Scientist: The target is a DUF2237 domain-containing protein from Acinetobacter: MSYHPDPELNRLNVLGGALASCCFDPITGYYRDGFCHTGYADVGLHTVCAQMTSEFLSFSQRVGNDLTTPLPEVGFAGLQPGDFWCICVTRWVEAYQHQVAPPVKIHACHESVLQFVELETLMEYAV

The starting binder is a nanobody: QVQLQESGGGLVQAGGSLRLSCAASGSTFSINNMGWYRQAPGKEREFVATIASNGRTGYADSVKGRFTISRDNAKNTVYLQMNSLKPEDTAVYYCAVEYSYYGSDSPPIFYWGQGTQVTVSS

This is the structural model for those sequences.
Amino acid sequence: MSYHPDPELNRLNVLGGALASCCFDPITGYYRDGFCHTGYADVGLHTVCAQMTSEFLSFSQRVGNDLTTPLPEVGFAGLQPGDFWCICVTRWVEAYQHQVAPPVKIHACHESVLQFVELETLMEYAV
Amino acid sequence: QVQLQESGGGLVQAGGSLRLSCAASGSTFSINNMGWYRQAPGKEREFVATIASNGRTGYADSVKGRFTISRDNAKNTVYLQMNSLKPEDTAVYYCAVEYSYYGSDSPPIFYWGQGTQVTVSS
Repeated sequence: MSYHPDPELNRLNVLGGALASCCFDPITGYYRDGFCHTGYADVGLHTVCAQMTSEFLSFSQRVGNDLTTPLPEVGFAGLQPGDFWCICVTRWVEAYQHQVAPPVKIHACHESVLQFVELETLMEYAV
Repeated sequence: QVQLQESGGGLVQAGGSLRLSCAASGSTFSINNMGWYRQAPGKEREFVATIASNGRTGYADSVKGRFTISRDNAKNTVYLQMNSLKPEDTAVYYCAVEYSYYGSDSPPIFYWGQGTQVTVSS
């Protein structure tokens, strides 16, 4: 499926280094290449590499972002606590405002996250 | 499962305007992104524009300032207003929807329309 042949943005992380991979199993990223990078078609900005927690997964389900129910047609088995996943930056902010923000793999968060979250704040959740 | 009904294509002179429409129907309400792609003869399909349910948009550089994407969430319909059309815009335009069954961060399912021809004569 070739949904997104769009121009790539840079691949820098929030620390100014090369964007690290987020996760390949389960494979994540808007482009399903294991990285939380973004482009024009990714208007949700799936740029935060978050480590799933029970609290975040439960909260996400309640607010209409269910990450636990399988989608076999796209090979998604659902996420478990401990899994890493590229989530929308606004979903991370929403969770933060409700005191359930998950930890992040700081080197795998795209630099554009800083348009929404101060680096100091994000670093408090670094794993 | 999602069905796409496209309309609005046709023949227009350079400098003219067209408005494309694409209505999405199917089993659920969680259509995250709706958008337009195009394919000219002998070329690969290319991104044109996309719009999320919250109104955020993305545009290819080649169409910025000339094309405007909008959507009506109540009707699950996406529109592409194409102004200042050029012969280079001649292509089959495809509606695409990114269906997010369980919310914005779950893996998307993508559906494509059959395409509508846009021809811009000089």

Where do they meet?

Colleague: Mostly on target loops, plus the strand from W85 to C88 and helix residue R91. The nanobody's CDR3 lies against target N65, D66, L71 and that strand, while CDR2 and the framework cover target Y40, A41 and V43. Numbering is sequential along each chain, with no antibody scheme. All structures and outcomes here are a model's predictions, not laboratory measurements.

Scientist: The first round makes Y59Q in CDR2, where the tyrosine only grazes target Y40. What happens?

Colleague: Predicted affinity is about the same, so the baseline stays. Glutamine also grazes Y40, suggesting the ring adds little.

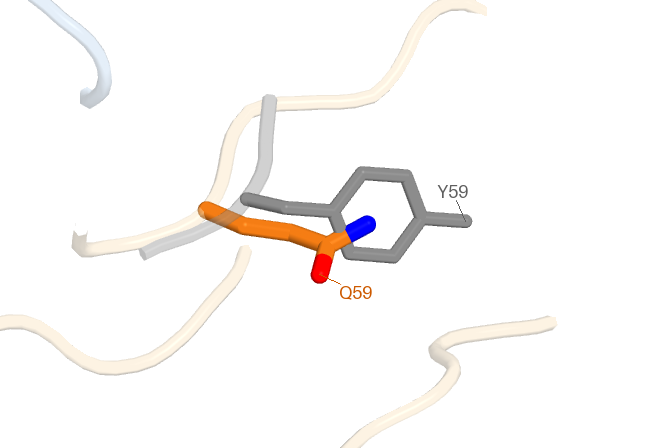
Y59Q, with the old side chain gray and the new one orange; target residues, blue in close-ups, are too distant to appear here. Here and below, any dashes link polar atoms that lie close in one sampled model; the discussion ignores those that don't recur across predictions.

Scientist: Next is Y102G in CDR3. The tyrosine rests on target D66, T69 and L71, and its backbone hydrogen-bonds to the backbone of D66.

Colleague: That is predicted to boost binding, and it becomes the baseline. Glycine gives up the packing but keeps the backbone bond, which the loop may make more comfortably without the ring.

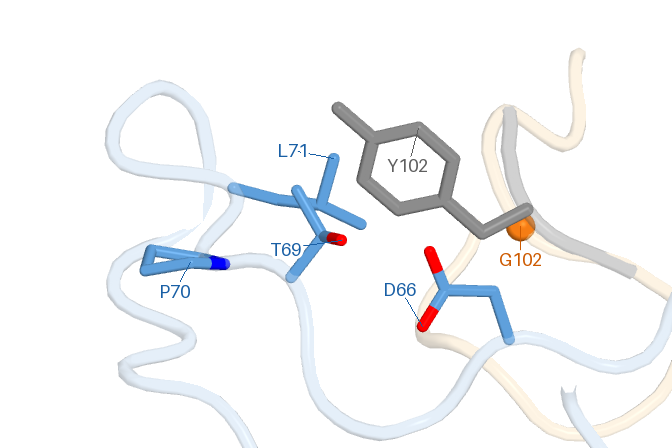
Y102G beside target D66, T69, P70 and L71.

Scientist: What about N33K? This CDR1 asparagine brushes target Y30, A41 and V43.

Colleague: It is expected to be a weaker binder and is dropped. No reliable pose emerges, so I can only infer that a long, charged side chain suits this spot poorly.

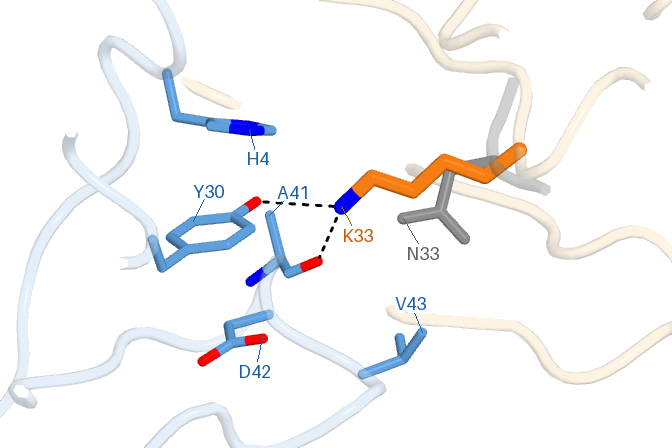
N33K near target Y30, A41, D42 and V43.

Scientist: And D105E? This CDR3 residue hydrogen-bonds to target N65, W85 and C88, and sits against L67, I87 and R91.

Colleague: Predicted affinity is far lower, and the edit is discarded. The model cannot place the binder with confidence. Since the charge is unchanged, glutamate's extra methylene probably overshoots a closely fitted set of hydrogen bonds.

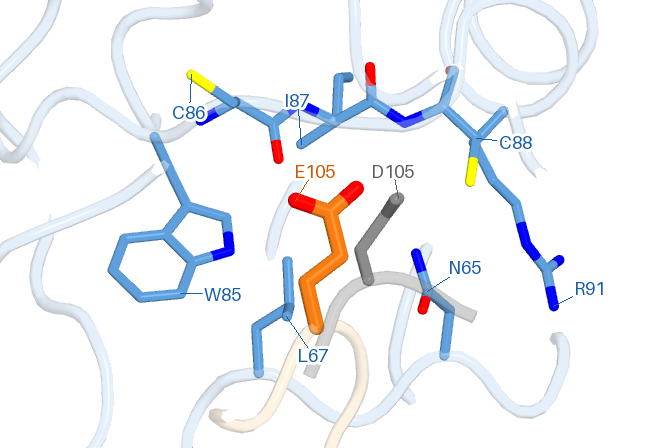
D105E laid onto the earlier pose, among target N65, L67, W85, C88 and R91.

Scientist: How does T50S fare? The threonine, in CDR2, leans on target A41.

Colleague: It is level by the score, and the baseline holds. Serine only skims Y40 and A41, while binder Y101 picks up contact with target E73. The threonine's methyl seems dispensable.

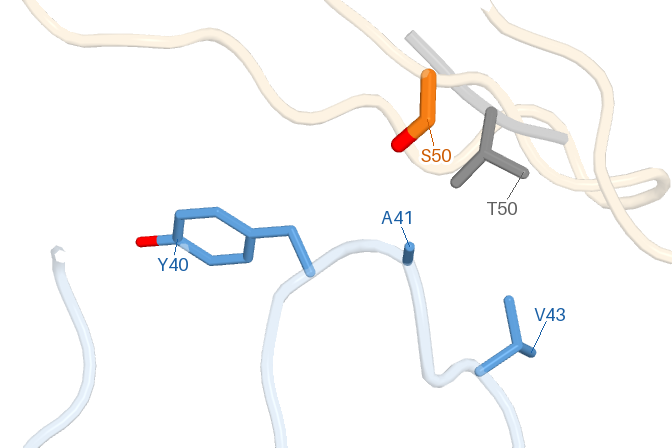
T50S with target Y40, A41 and V43.

Scientist: Now N33D, at the asparagine lightly touching target Y30, A41 and V43.

Colleague: The variant is expected to be a much weaker binder, so asparagine stays. The pose is again uncertain. Aspartate is nearly the same size, and both charges have now done worse, so this spot may need a neutral side chain.

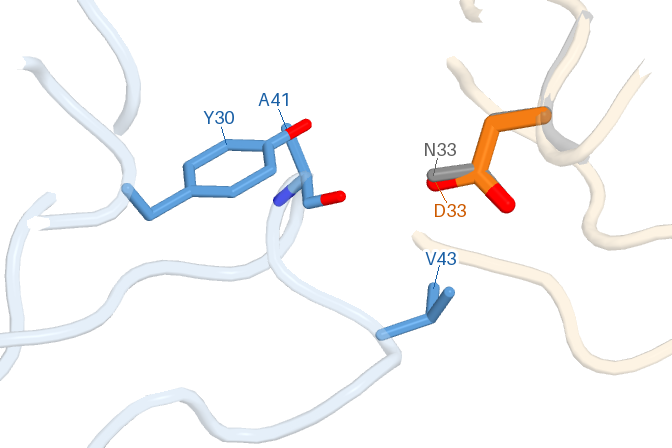
N33D laid onto the earlier pose, by target Y30, A41 and V43.

Scientist: What does E98D do? That CDR3 glutamate hydrogen-bonds to target Y30.

Colleague: It is predicted to diminish binding sharply and is set aside. There is no trustworthy pose to inspect, but a shorter side chain may hold the carboxylate less well against Y30.

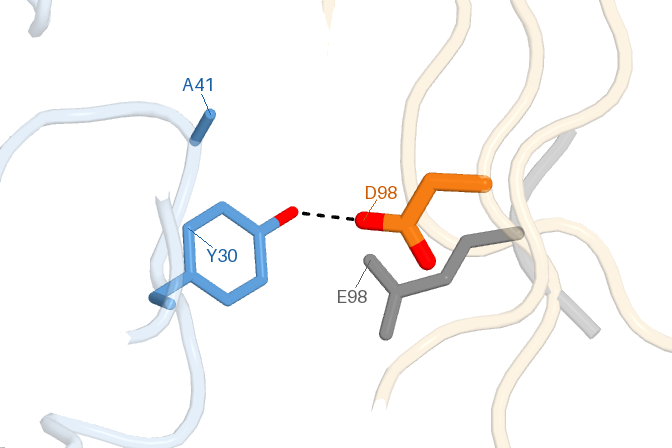
E98D near target Y30 and A41.

Scientist: This round combines G58V and Y59P in CDR2. Both original residues just brush target Y40.

Colleague: The pair is far inferior by the score and is not kept. No dependable pose results. Valine adds bulk and proline removes a backbone NH, so either might distort the strand, but their effects cannot be separated.

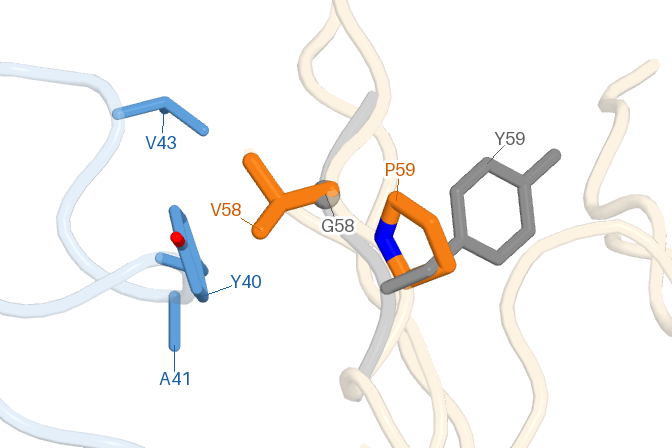
G58V and Y59P laid onto the earlier pose, near target Y40, A41 and V43.

Scientist: Then M34I in CDR1 with S100H in CDR3. Neither old residue has a lasting contact with the target.

Colleague: Predicted affinity is much higher, and both edits join the baseline. I34 still makes no consistent contact, and H100 only grazes target H46, which hardly explains the gain. Better support for the loops is possible, but neither edit can be credited alone.

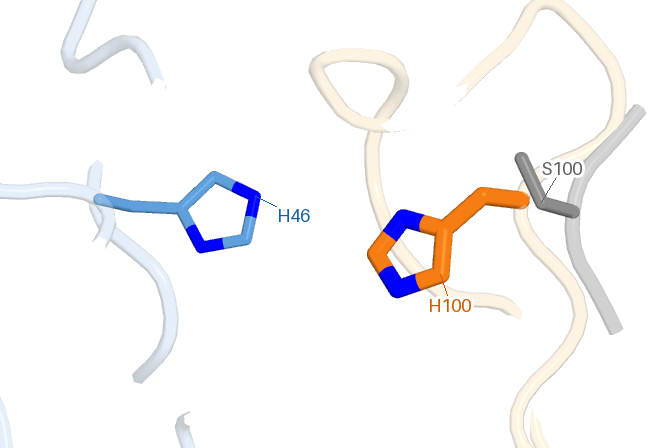
S100H beside target H46.

Scientist: What about Y101P, where the CDR3 tyrosine lies against target L71?

Colleague: It is superior by the score and is carried forward. Proline keeps the L71 contact, although binder D105 no longer packs against target R91. Its compact nonpolar ring suits leucine and may hold the loop in a useful shape.

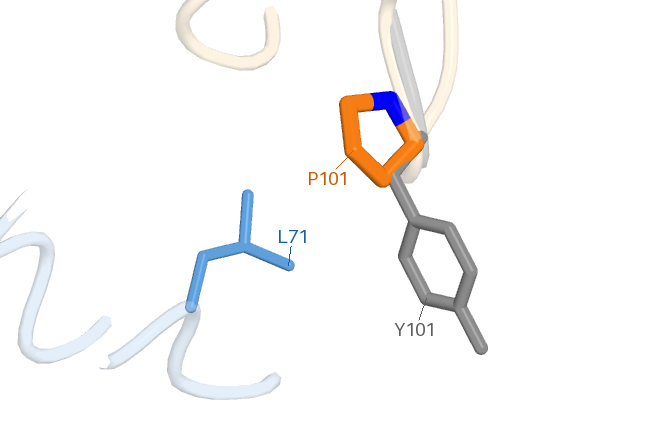
Y101P against target L71.

Scientist: Next, P107T. This CDR3 proline nestles against target F76 and W85.

Colleague: That is expected to be a far weaker binder, so proline remains. The model settles on no convincing pose. Threonine presumably loses both the backbone constraint and a good nonpolar match to those aromatic rings.

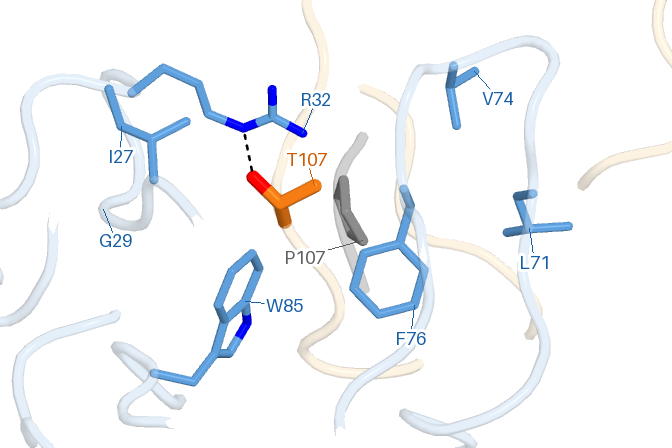
P107T among target R32, V74, F76 and W85.

Scientist: And T50D with Y59F? Binder T50 rests on target A41, and Y59 skims Y40.

Colleague: Together they are predicted to diminish binding greatly, and neither is kept. The pose shifts, leaving D50 grazing target H4 and F59 without a steady partner. Binder F47 leaves Y40 and A41, and R56 loses its bond to V43. Binder N33 now bonds to the A41 backbone, and N54 meets V43. I suspect the charge beside nonpolar A41, since position 59 tolerates glutamine, but neither edit is tested alone.

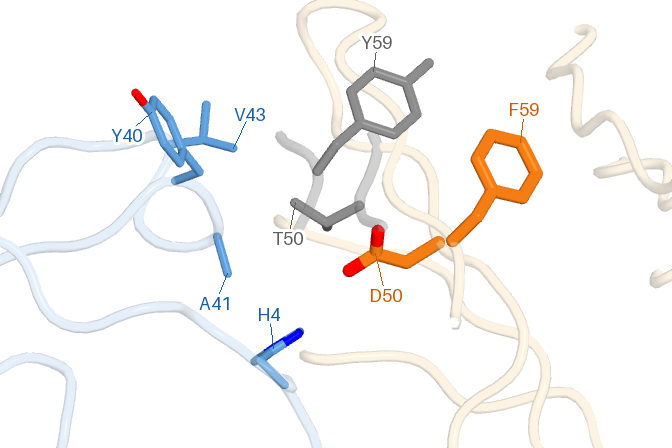
T50D and Y59F with target H4, Y40, A41 and V43.

Scientist: What if G102Y restores the tyrosine? The glycine has just its backbone bond to target D66.

Colleague: Predicted affinity is lower, so glycine stays. Tyrosine keeps the bond and regains D66, T69 and L71. Elsewhere, binder E44 bonds to target H4, while binder I109 loses target V74. This agrees with the earlier round: the ring's packing apparently fails to repay some cost to the loop.

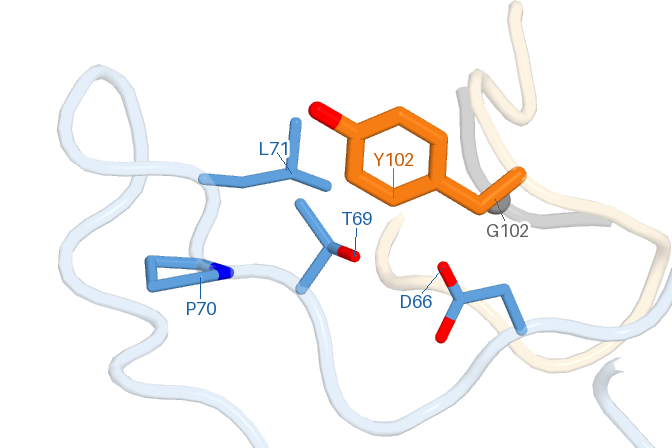
G102Y beside target D66, T69, P70 and L71.

Scientist: How about E98V? The glutamate now both hydrogen-bonds to target Y30 and packs against it.

Colleague: By the score it is far inferior, and the baseline is unchanged. Valine has no stable target contact, and the binder shifts position. A short nonpolar side chain cannot supply that hydrogen bond, which may help fix the pose.

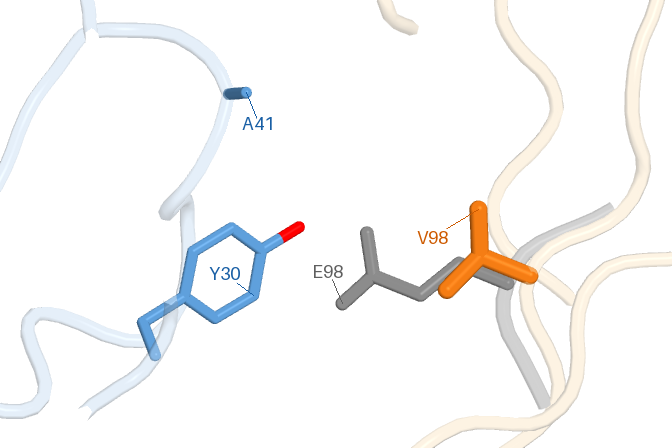
E98V near target Y30 and A41.

Scientist: And P101D, replacing the proline that sits on target L71?

Colleague: Predicted affinity is much lower, so the edit is dropped. Aspartate still touches L71 but brings a negative charge close to target E73. Contact with target V74 also passes from binder I109 to P107. Repulsion is a likely cause, perhaps along with a looser loop.

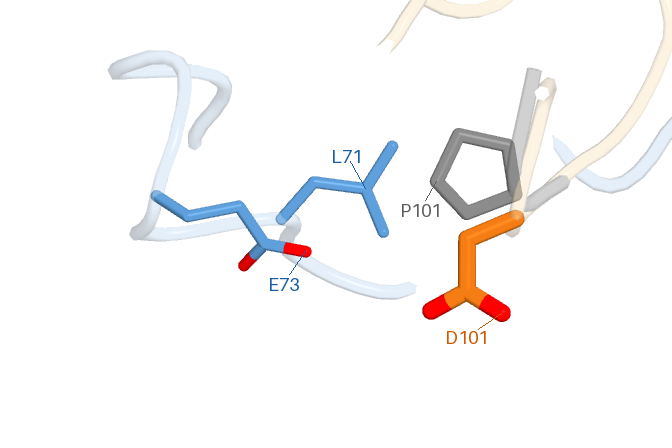
P101D with target L71 and E73.

Scientist: What happens with R56F? This CDR2 arginine lies against target V43 and hydrogen-bonds to its backbone.

Colleague: It is expected to bind about equally well, and arginine is retained. Phenylalanine only brushes V43, and binder I109 loses target V74. The arginine's bond seems to contribute little, perhaps because water can replace it.

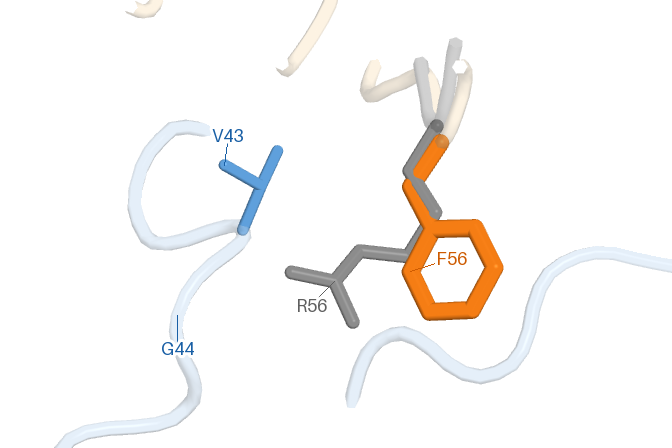
R56F by target V43 and G44.

Scientist: Now P107S, again at the proline against target F76 and W85.

Colleague: It is predicted to diminish binding substantially and is not adopted. Serine keeps F76 and hydrogen-bonds to target R32, and binder F110 gains target Y3, but the W85 contact is gone. As with threonine, a hydroxyl seems a poor trade for proline's rigid, nonpolar ring.

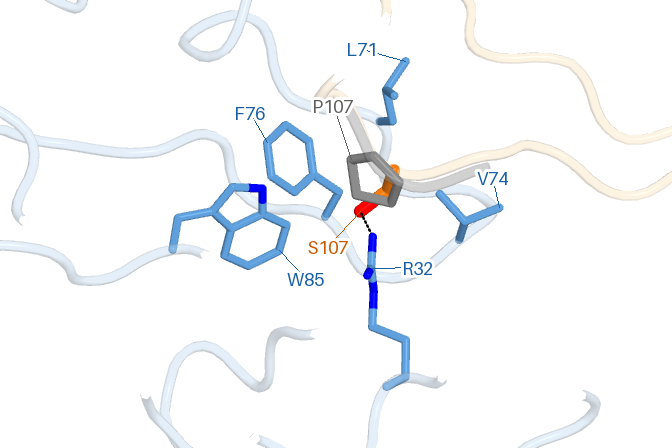
P107S among target R32, V74, F76 and W85.

Scientist: What does E98D do on the current baseline, where glutamate bonds to and rests on target Y30?

Colleague: Once more it is expected to be a much weaker binder, and glutamate stays. This time aspartate keeps both interactions with Y30. Binder D105 regains target R91, while binder T50 loses target A41. The contacts do not explain so large a drop, though the shorter reach may strain the surrounding fit.

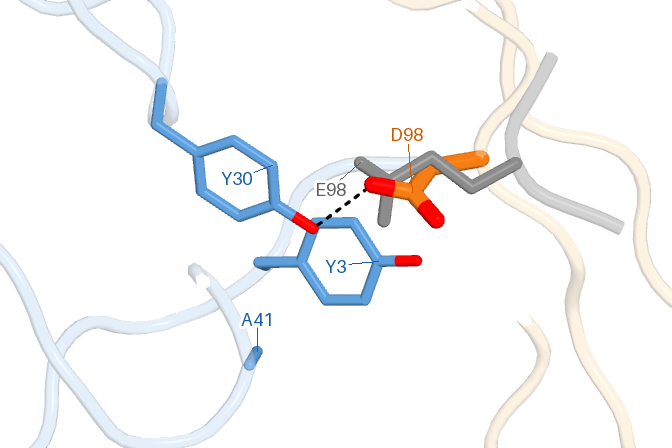
E98D with target Y3, Y30 and A41.

Scientist: So which design comes out best?

Colleague: The one carrying M34I, S100H, Y101P and Y102G. It has a confidently modelled interface and is far superior to the start by the score.

Its sequence is: QVQLQESGGGLVQAGGSLRLSCAASGSTFSINNIGWYRQAPGKEREFVATIASNGRTGYADSVKGRFTISRDNAKNTVYLQMNSLKPEDTAVYYCAVEYHPGGSDSPPIFYWGQGTQVTVSS

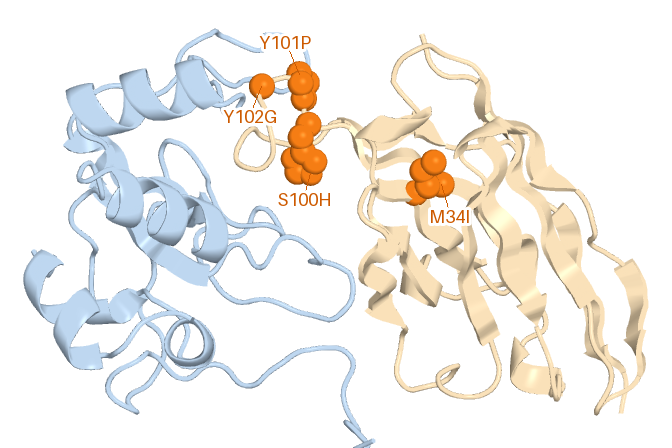
The final complex, with the target pale blue, the binder pale orange and the side chains that differ from the start as orange spheres.

Scientist: What does this target want from a binder?

Colleague: The predictions favor a closely fitted CDR3. They want aspartate at binder 105 among target N65, W85 and C88, proline at 107 against F76 and W85, and glutamate's full length at 98 for Y30. They prefer proline at 101 on L71 and glycine at 102, bonding to D66 through the backbone. I34 and H100 are favored as a pair.

The modelled interface also uses binder S104 against target H46, N65 and R91, and I109 against E73 and V74. Framework F47, D61 and K64 surround target Y40. Those positions go untested, while 50, 56 and 59 each tolerate a substitution.

The predictions argue against either charge at binder 33, an acid at 101 near target E73, tyrosine at 102, small polar residues at 107, and the paired edits G58V with Y59P or T50D with Y59F. Even swapping aspartate and glutamate is strongly disfavored at 98 and 105, where length appears to matter even when the charge is kept.